# Substitutions in a nanobody directed at a folate-pathway pyrophosphokinase

A leucine near the end of a helix, with glutamates and a glutamine close by, marks the site considered here. The target is 2-amino-4-hydroxy-6-hydroxymethyldihydropteridine pyrophosphokinase from Ignavibacteriota, or possibly one domain of it, and the binder is a nanobody. Nothing is measured in a laboratory: every structure is a prediction, and every effect is judged from the computed interface.

Target sequence: MTKVYLALGGNVGNVINNFQKVIEVLLQNERIKNIESSSIYETKPYGDVEQNNFINSVISFDTDMNLEKLFDYTKNLEKKIGRKKSEVWGPREIDIDILLFGNNIVKNKKVTIPHKDLINRDFVLVPLLELNEELKHPATKKKIKEYLLKLKHNYIVKKLNETILK

Starting nanobody: QVQLVESGGGLVQAGGSLRLSCAASGFTFRILATHWYRQAPGKEREWVAAISYSGGIPHYADSVKGRFTISRDNAKNTVYLQMNSLKPEDTAVYYCNVRAARPGRRTEEYWGQGTQVTVSA

Modelled complex:
Amino acid sequence: MTKVYLALGGNVGNVINNFQKVIEVLLQNERIKNIESSSIYETKPYGDVEQNNFINSVISFDTDMNLEKLFDYTKNLEKKIGRKKSEVWGPREIDIDILLFGNNIVKNKKVTIPHKDLINRDFVLVPLLELNEELKHPATKKKIKEYLLKLKHNYIVKKLNETILK
Amino acid sequence: QVQLVESGGGLVQAGGSLRLSCAASGFTFRILATHWYRQAPGKEREWVAAISYSGGIPHYADSVKGRFTISRDNAKNTVYLQMNSLKPEDTAVYYCNVRAARPGRRTEEYWGQGTQVTVSA
């Protein structure tokens, strides 16, 4: 079994409900075990463009799926929960990104693991550390906590009272 | 305290049918999904089927597709496994596995004690 961390995000529609739908689908998958979720955070958008704040969370689970199957699974799940396939240019209600796949380091045409933005965003690092305070970066061997301490920008606005597991 | 009680097992001839039940009681946790597993003597536990509490599409192992149907009755907190066209290789102890959570908590798994299904040639 491999420990996986997924980032969940969105700023269109009922984002928390969409996170709950993700958990529901994962719970039905027999190859996915031990689901845990972080707190939910409201975050500022990146850049100068005015837009709605984001809702972000991280989940973890164990799986015996390989990375390519897991990637395809998460992309199919984005489509099922988000927009209908026939709407090419509409807004997205859910983003699902693979942050970590055990201690593996992978870069191919489909996926980069660890995720390119693993260590660059407080709304990734804070919930990630909620799930595993002793987590280390697979490549650098540094504790994830060290990267959080070095960040200069704060995107997190607040920790919400709502939870994904309700 | 949470209890999962499987029932409906027994002896049946090949080609026959059985309906298993998994009744959940005494929980202070919200049930989110129920799975059926089976274990034949000397073999590893094998996944059979799954259904969500909120009504997602059921999932089945290839070995039972078209023969077994999982269903739920949320008013009774009970999940059923209808097993048709039974074969001797379906002989096993069948286990109910419930995945549940309290709001804001981790998901947890609960196992029943199992019910014996024996399919004679």

Residues are numbered sequentially along each chain, without an antibody numbering scheme. The leucine is target L27, and in the starting model the binder's L32, A33, R99 and T107 gather around it. CDR2 lies against the target's E24 and Q28, while CDR3 reaches its I35, E36 and C-terminal tail. Each candidate makes one substitution in the working design, the best binder found up to that point.

## T107→I

The predicted effect of T107→I in CDR3 is a large setback. The threonine packs against target L27, I35 and L165 and hydrogen-bonds to the backbone of I35, pairing with it main chain to main chain as well. With isoleucine, the binder has no reliable placement. Isoleucine keeps the branched shape but is larger and lacks a hydroxyl, so this seemingly greasy spot probably needs a small polar side chain.

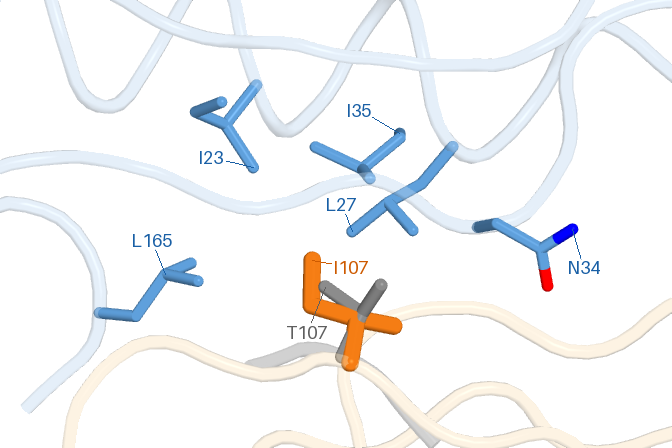
T107→I beside target I23, L27, N34, I35 and L165, with the old side chain in gray, the new one in orange and target residues in blue. Here and below, any dashes link polar atoms that lie close in one sampled model; the description keeps to bonds found in a majority of the models.

## G56→R

For the G56→R variant, we would expect weaker binding than for the working design. This CDR2 glycine only grazes target Q28, and the arginine variant yields no dependable complex. Glycine allows backbone angles that other residues resist, so the substitution may distort the turn next to binder I57, whose backbone hydrogen-bonds to Q28.

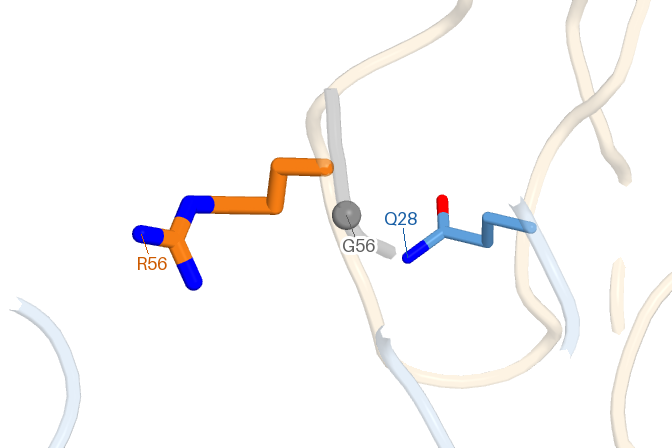
G56→R shown with target Q28.

## R106→Y

Were the binder to take on R106→Y in CDR3, the predicted result would be a large loss of binding. The arginine rests against target E36 and forms a salt bridge with it, whereas the tyrosine variant cannot be positioned with confidence. A neutral, rigid ring is plausibly a poor substitute for a flexible cation beside this carboxylate.

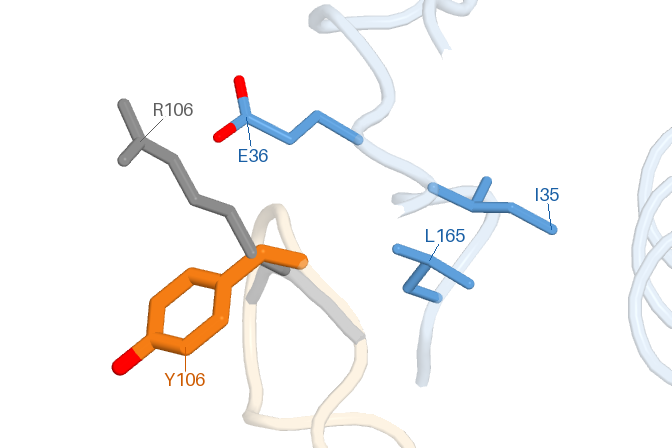
R106→Y shown with target I35, E36 and L165.

## F29→G

Following F29→G in CDR1, predicted binding is enhanced. Neither residue keeps a steady contact with the target, but the surroundings shift. Binder R30 gains a salt bridge to target E24, binder L32 packs on that glutamate, and binder R105 meets target S37. In exchange, the binder loses H59's packing on target Q28, G104's backbone pairing with target L165 and E109's salt bridge to target K33.

The benefit appears indirect, perhaps because a more flexible CDR1 can settle against the helix. G29 enters the working design.

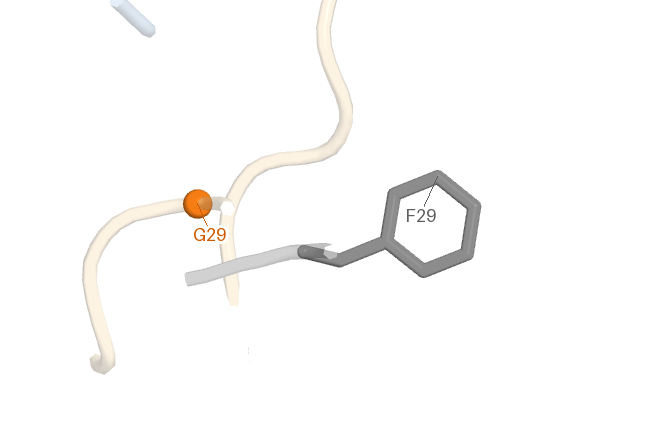
F29→G, with no target residue near enough to be drawn.

## P58→V

P58→V in CDR2 amounts to a major predicted setback. The proline just brushes target Q28, and valine makes no lasting contact. Around Q28, the backbone hydrogen bond from binder I57 gives way to packing, and the backbones of binder I51 and S52 bond there instead. Binder R30 and L32 meanwhile lose their contacts with target E24. The proline's ring may therefore matter chiefly for holding the loop in register.

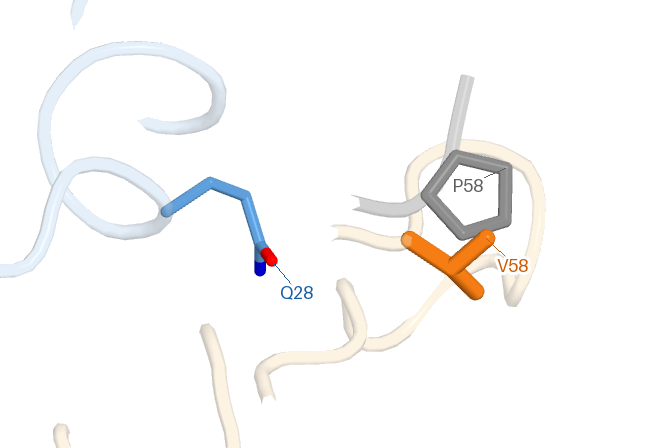
P58→V shown with target Q28.

## Y53→P

With Y53→P in CDR2, binding is expected to be on par with the working design. Tyrosine scarcely reaches target E24, while proline packs against it, but neighbouring binder S54 loses its backbone hydrogen bond to the same glutamate. The gain and loss may cancel, and the aromatic ring seems dispensable. The tyrosine stays for this step.

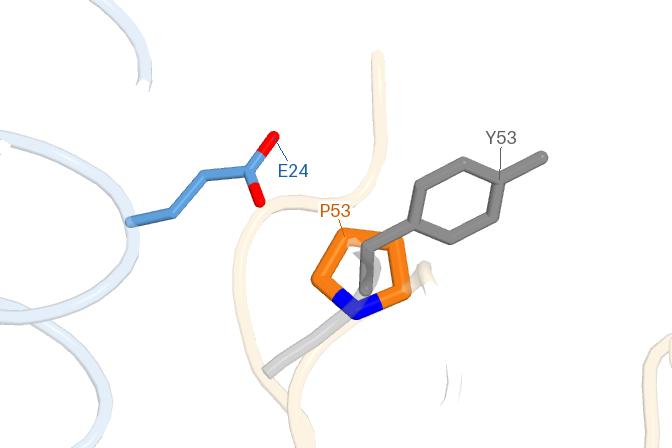
Y53→P shown with target E24.

## R30→T

Introducing R30→T into CDR1 would, by prediction, cost a great deal of binding. The arginine forms the salt bridge to target E24 that appeared with G29, and the threonine variant finds no convincing arrangement on the target. Short and uncharged, threonine presumably offers neither the reach nor the attraction that this position uses.

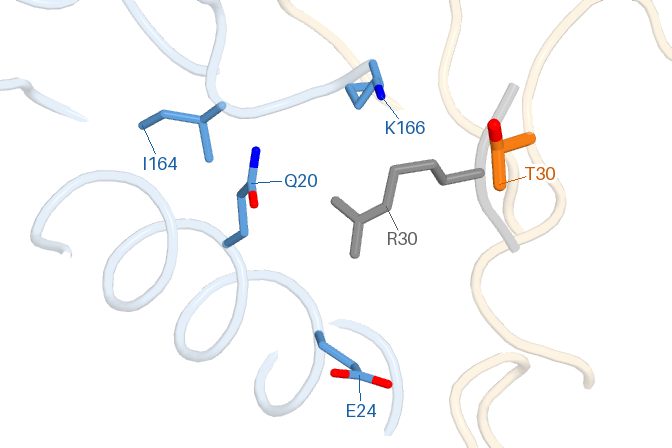
R30→T shown with target Q20, E24, I164 and K166.

## T107→I in the G29 background

After T107→I in this background, predicted binding is again sharply reduced. The threonine still lies against target L27 and L165 and keeps its hydrogen bonding to the main chain of target I35, while isoleucine again leaves the complex uncertain. The change in CDR1 does not rescue the substitution, which supports a local need for threonine's size or hydroxyl.

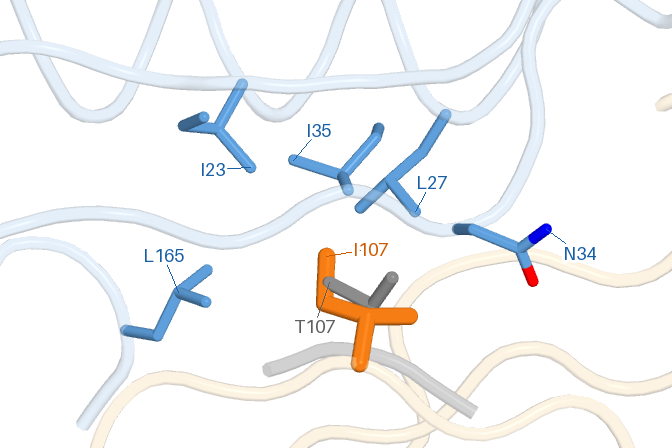
T107→I shown with target I23, L27, N34, I35 and L165.

## Y53→R

The computed verdict on Y53→R is an improvement. Arginine packs against target E24, which tyrosine hardly touches, although binder R105 loses its contact with target S37. Proline also packs here without any net benefit, so contact alone is an incomplete explanation. Positive charge near the glutamate is a likely contributor, even though no salt bridge is seen at this stage. R53 is carried forward.

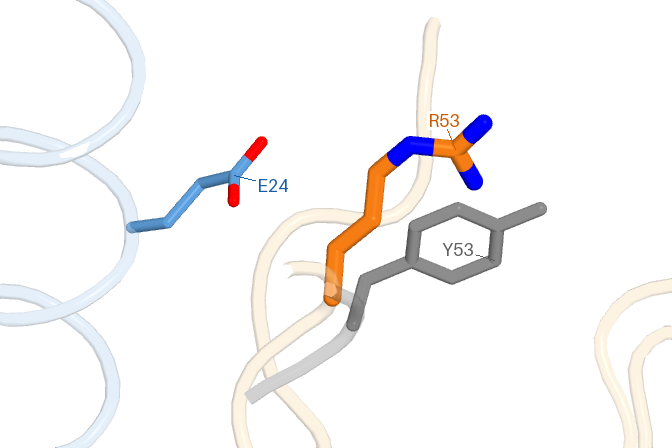
Y53→R shown with target E24.

## S52→D

The S52→D variant is expected to bind far more weakly than the working design. This CDR2 serine fits against target E24 and Q28 and hydrogen-bonds to the latter. With aspartate, no trustworthy binding mode emerges. A carboxylate here would sit close to that of E24, and repulsion in a confined space is the probable cause.

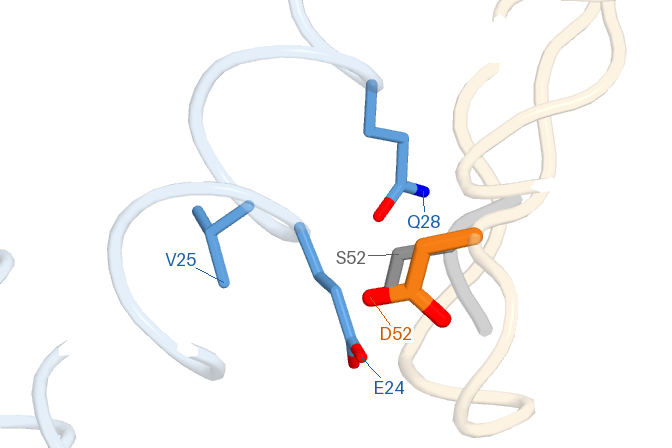
S52→D shown with target E24, V25 and Q28.

## H35→Y

Should the binder acquire H35→Y in CDR1, a severe loss of binding is predicted. The histidine hydrogen-bonds to the backbone of target L27 and packs against target Q28 and E30, at the end of the helix. The tyrosine variant has no well-defined placement. Its longer side chain probably cannot make the same bond without pushing the two surfaces apart.

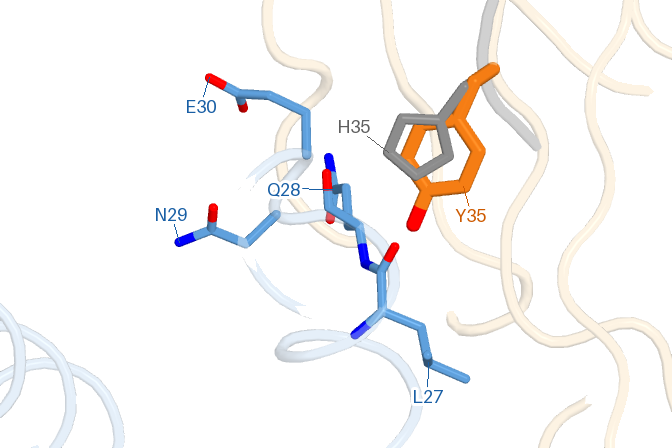
H35→Y, with the variant laid onto the earlier design's pose, beside target L27, Q28, N29 and E30.

## R102→Y

Following R102→Y in CDR3, predicted binding is essentially unaltered. The arginine makes only glancing contact with target L165, and tyrosine has no persistent partner, though binder R105 regains its packing on target S37. This position seems peripheral enough to accept very different chemistry. The working design retains R102.

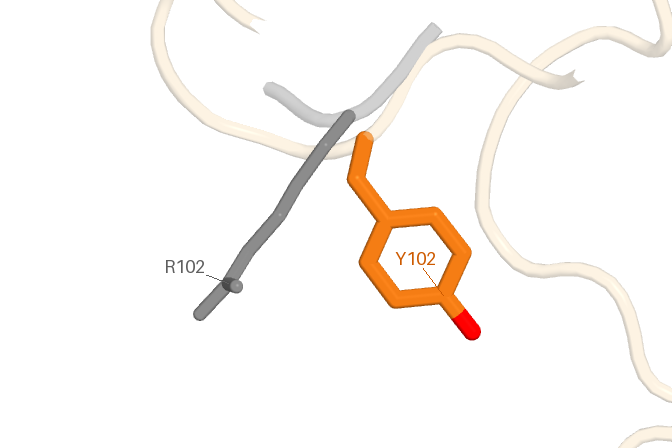
R102→Y, with no target residue close enough to appear.

## R106→K

R106→K is predicted to be a neutral change. In the current working design the arginine only skims target I35, E36 and L165. Lysine packs on E36, and binder R30 picks up contact with target K166. Set beside the tyrosine candidate, this suggests that a long, flexible cation suits the position, even when no salt bridge is evident. Arginine is kept.

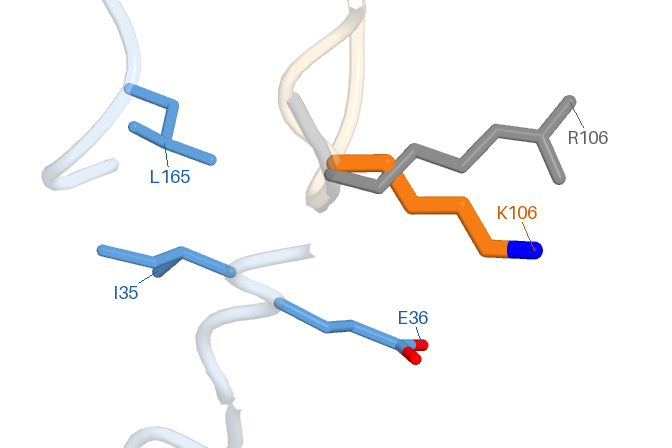
R106→K shown with target I35, E36 and L165.

## R53→W

For R53→W, we would expect binding to fall below that of the working design. Arginine lies against target E24, whereas tryptophan, like the original tyrosine, makes only marginal contact. Of the residues tried here, arginine alone combines packing with a complementary charge, which may explain its advantage.

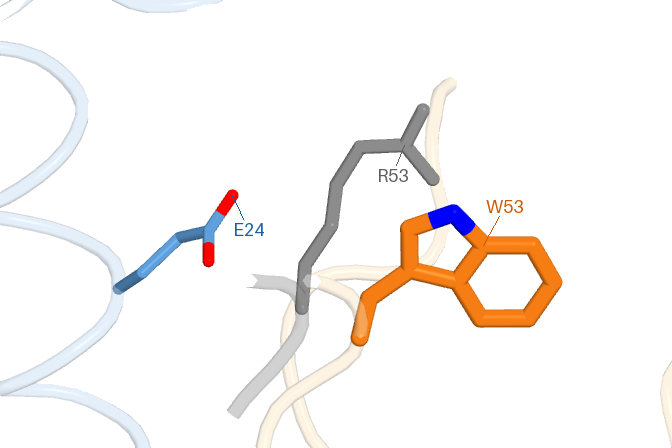
R53→W shown with target E24.

## H59→R

Were H59→R made in CDR2, the predicted result would be an improvement in binding. The histidine by now only brushes target Q28. Arginine restores packing there and adds a salt bridge to target E30, in the loop after the helix. Its length and dependable positive charge appear to let it serve both residues, and R59 joins the working design.

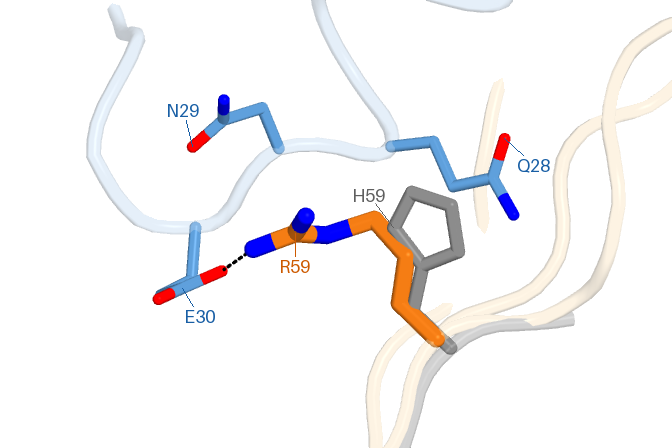
H59→R shown with target Q28, N29 and E30.

## G104→P

With G104→P in CDR3, modelled binding is strengthened. The glycine has no steady contact, while proline packs on target T163. Binder P103 now rests against target K166, and binder R30 pairs its backbone with that lysine's, although this brings like charges close. Consecutive prolines may stiffen CDR3 in a shape that fits the target's tail. P104 is retained.

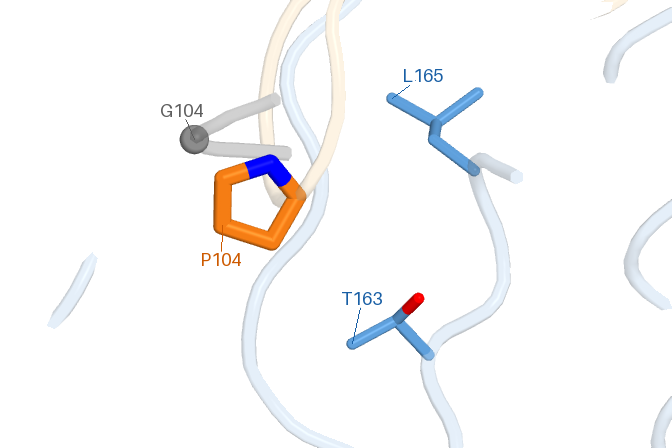
G104→P, with the old binder laid onto the new pose, beside target T163 and L165.

## The resulting design

The best design overall combines F29→G, Y53→R, H59→R and G104→P. It is predicted to bind far better than the starting nanobody, and its interface is modelled with confidence. In this model binder R53 forms a salt bridge with target E24, while binder R30 lies against target K166.

Final nanobody: QVQLVESGGGLVQAGGSLRLSCAASGFTGRILATHWYRQAPGKEREWVAAISRSGGIPRYADSVKGRFTISRDNAKNTVYLQMNSLKPEDTAVYYCNVRAARPPRRTEEYWGQGTQVTVSA

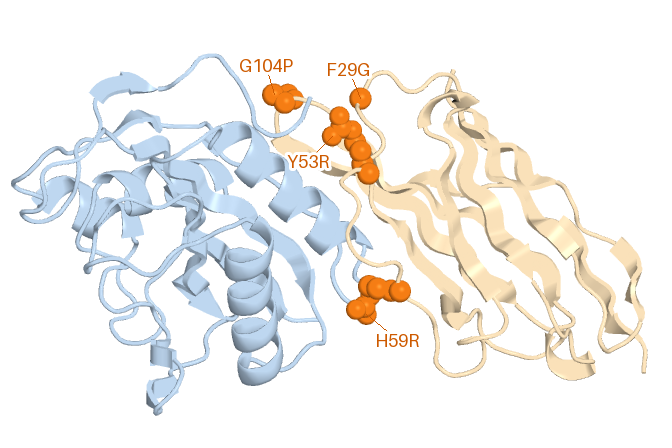
The whole final complex, with the target in pale blue, the binder in pale orange and side chains that differ from the start as orange spheres.

## What the predictions favor at this site

The predictions favor a close fit around target L27, supplied by binder L32, A33, R99 and T107, together with hydrogen bonds to exposed target backbone. Histidine at binder position 35 and threonine at 107 provide such bonds, and the bulkier replacements tried at either fare badly. Against target E24 and Q28, a small neutral serine at binder position 52 is preferred to an acid.

Around this core, the target's glutamates favor long cations on the binder: arginine at 53 for E24, arginine at 59 for E30, and arginine or lysine at 106 for E36. Aromatic rings are best avoided at 53 and 106, as is shortening binder R30 to threonine. Arginine is not a general remedy, since it is disfavored at binder position 56.

Finally, loop shape appears to count alongside direct contact. The models favor glycine at binder positions 29 and 56 and proline at 58 and 104, with the last lying against the target's C-terminal tail.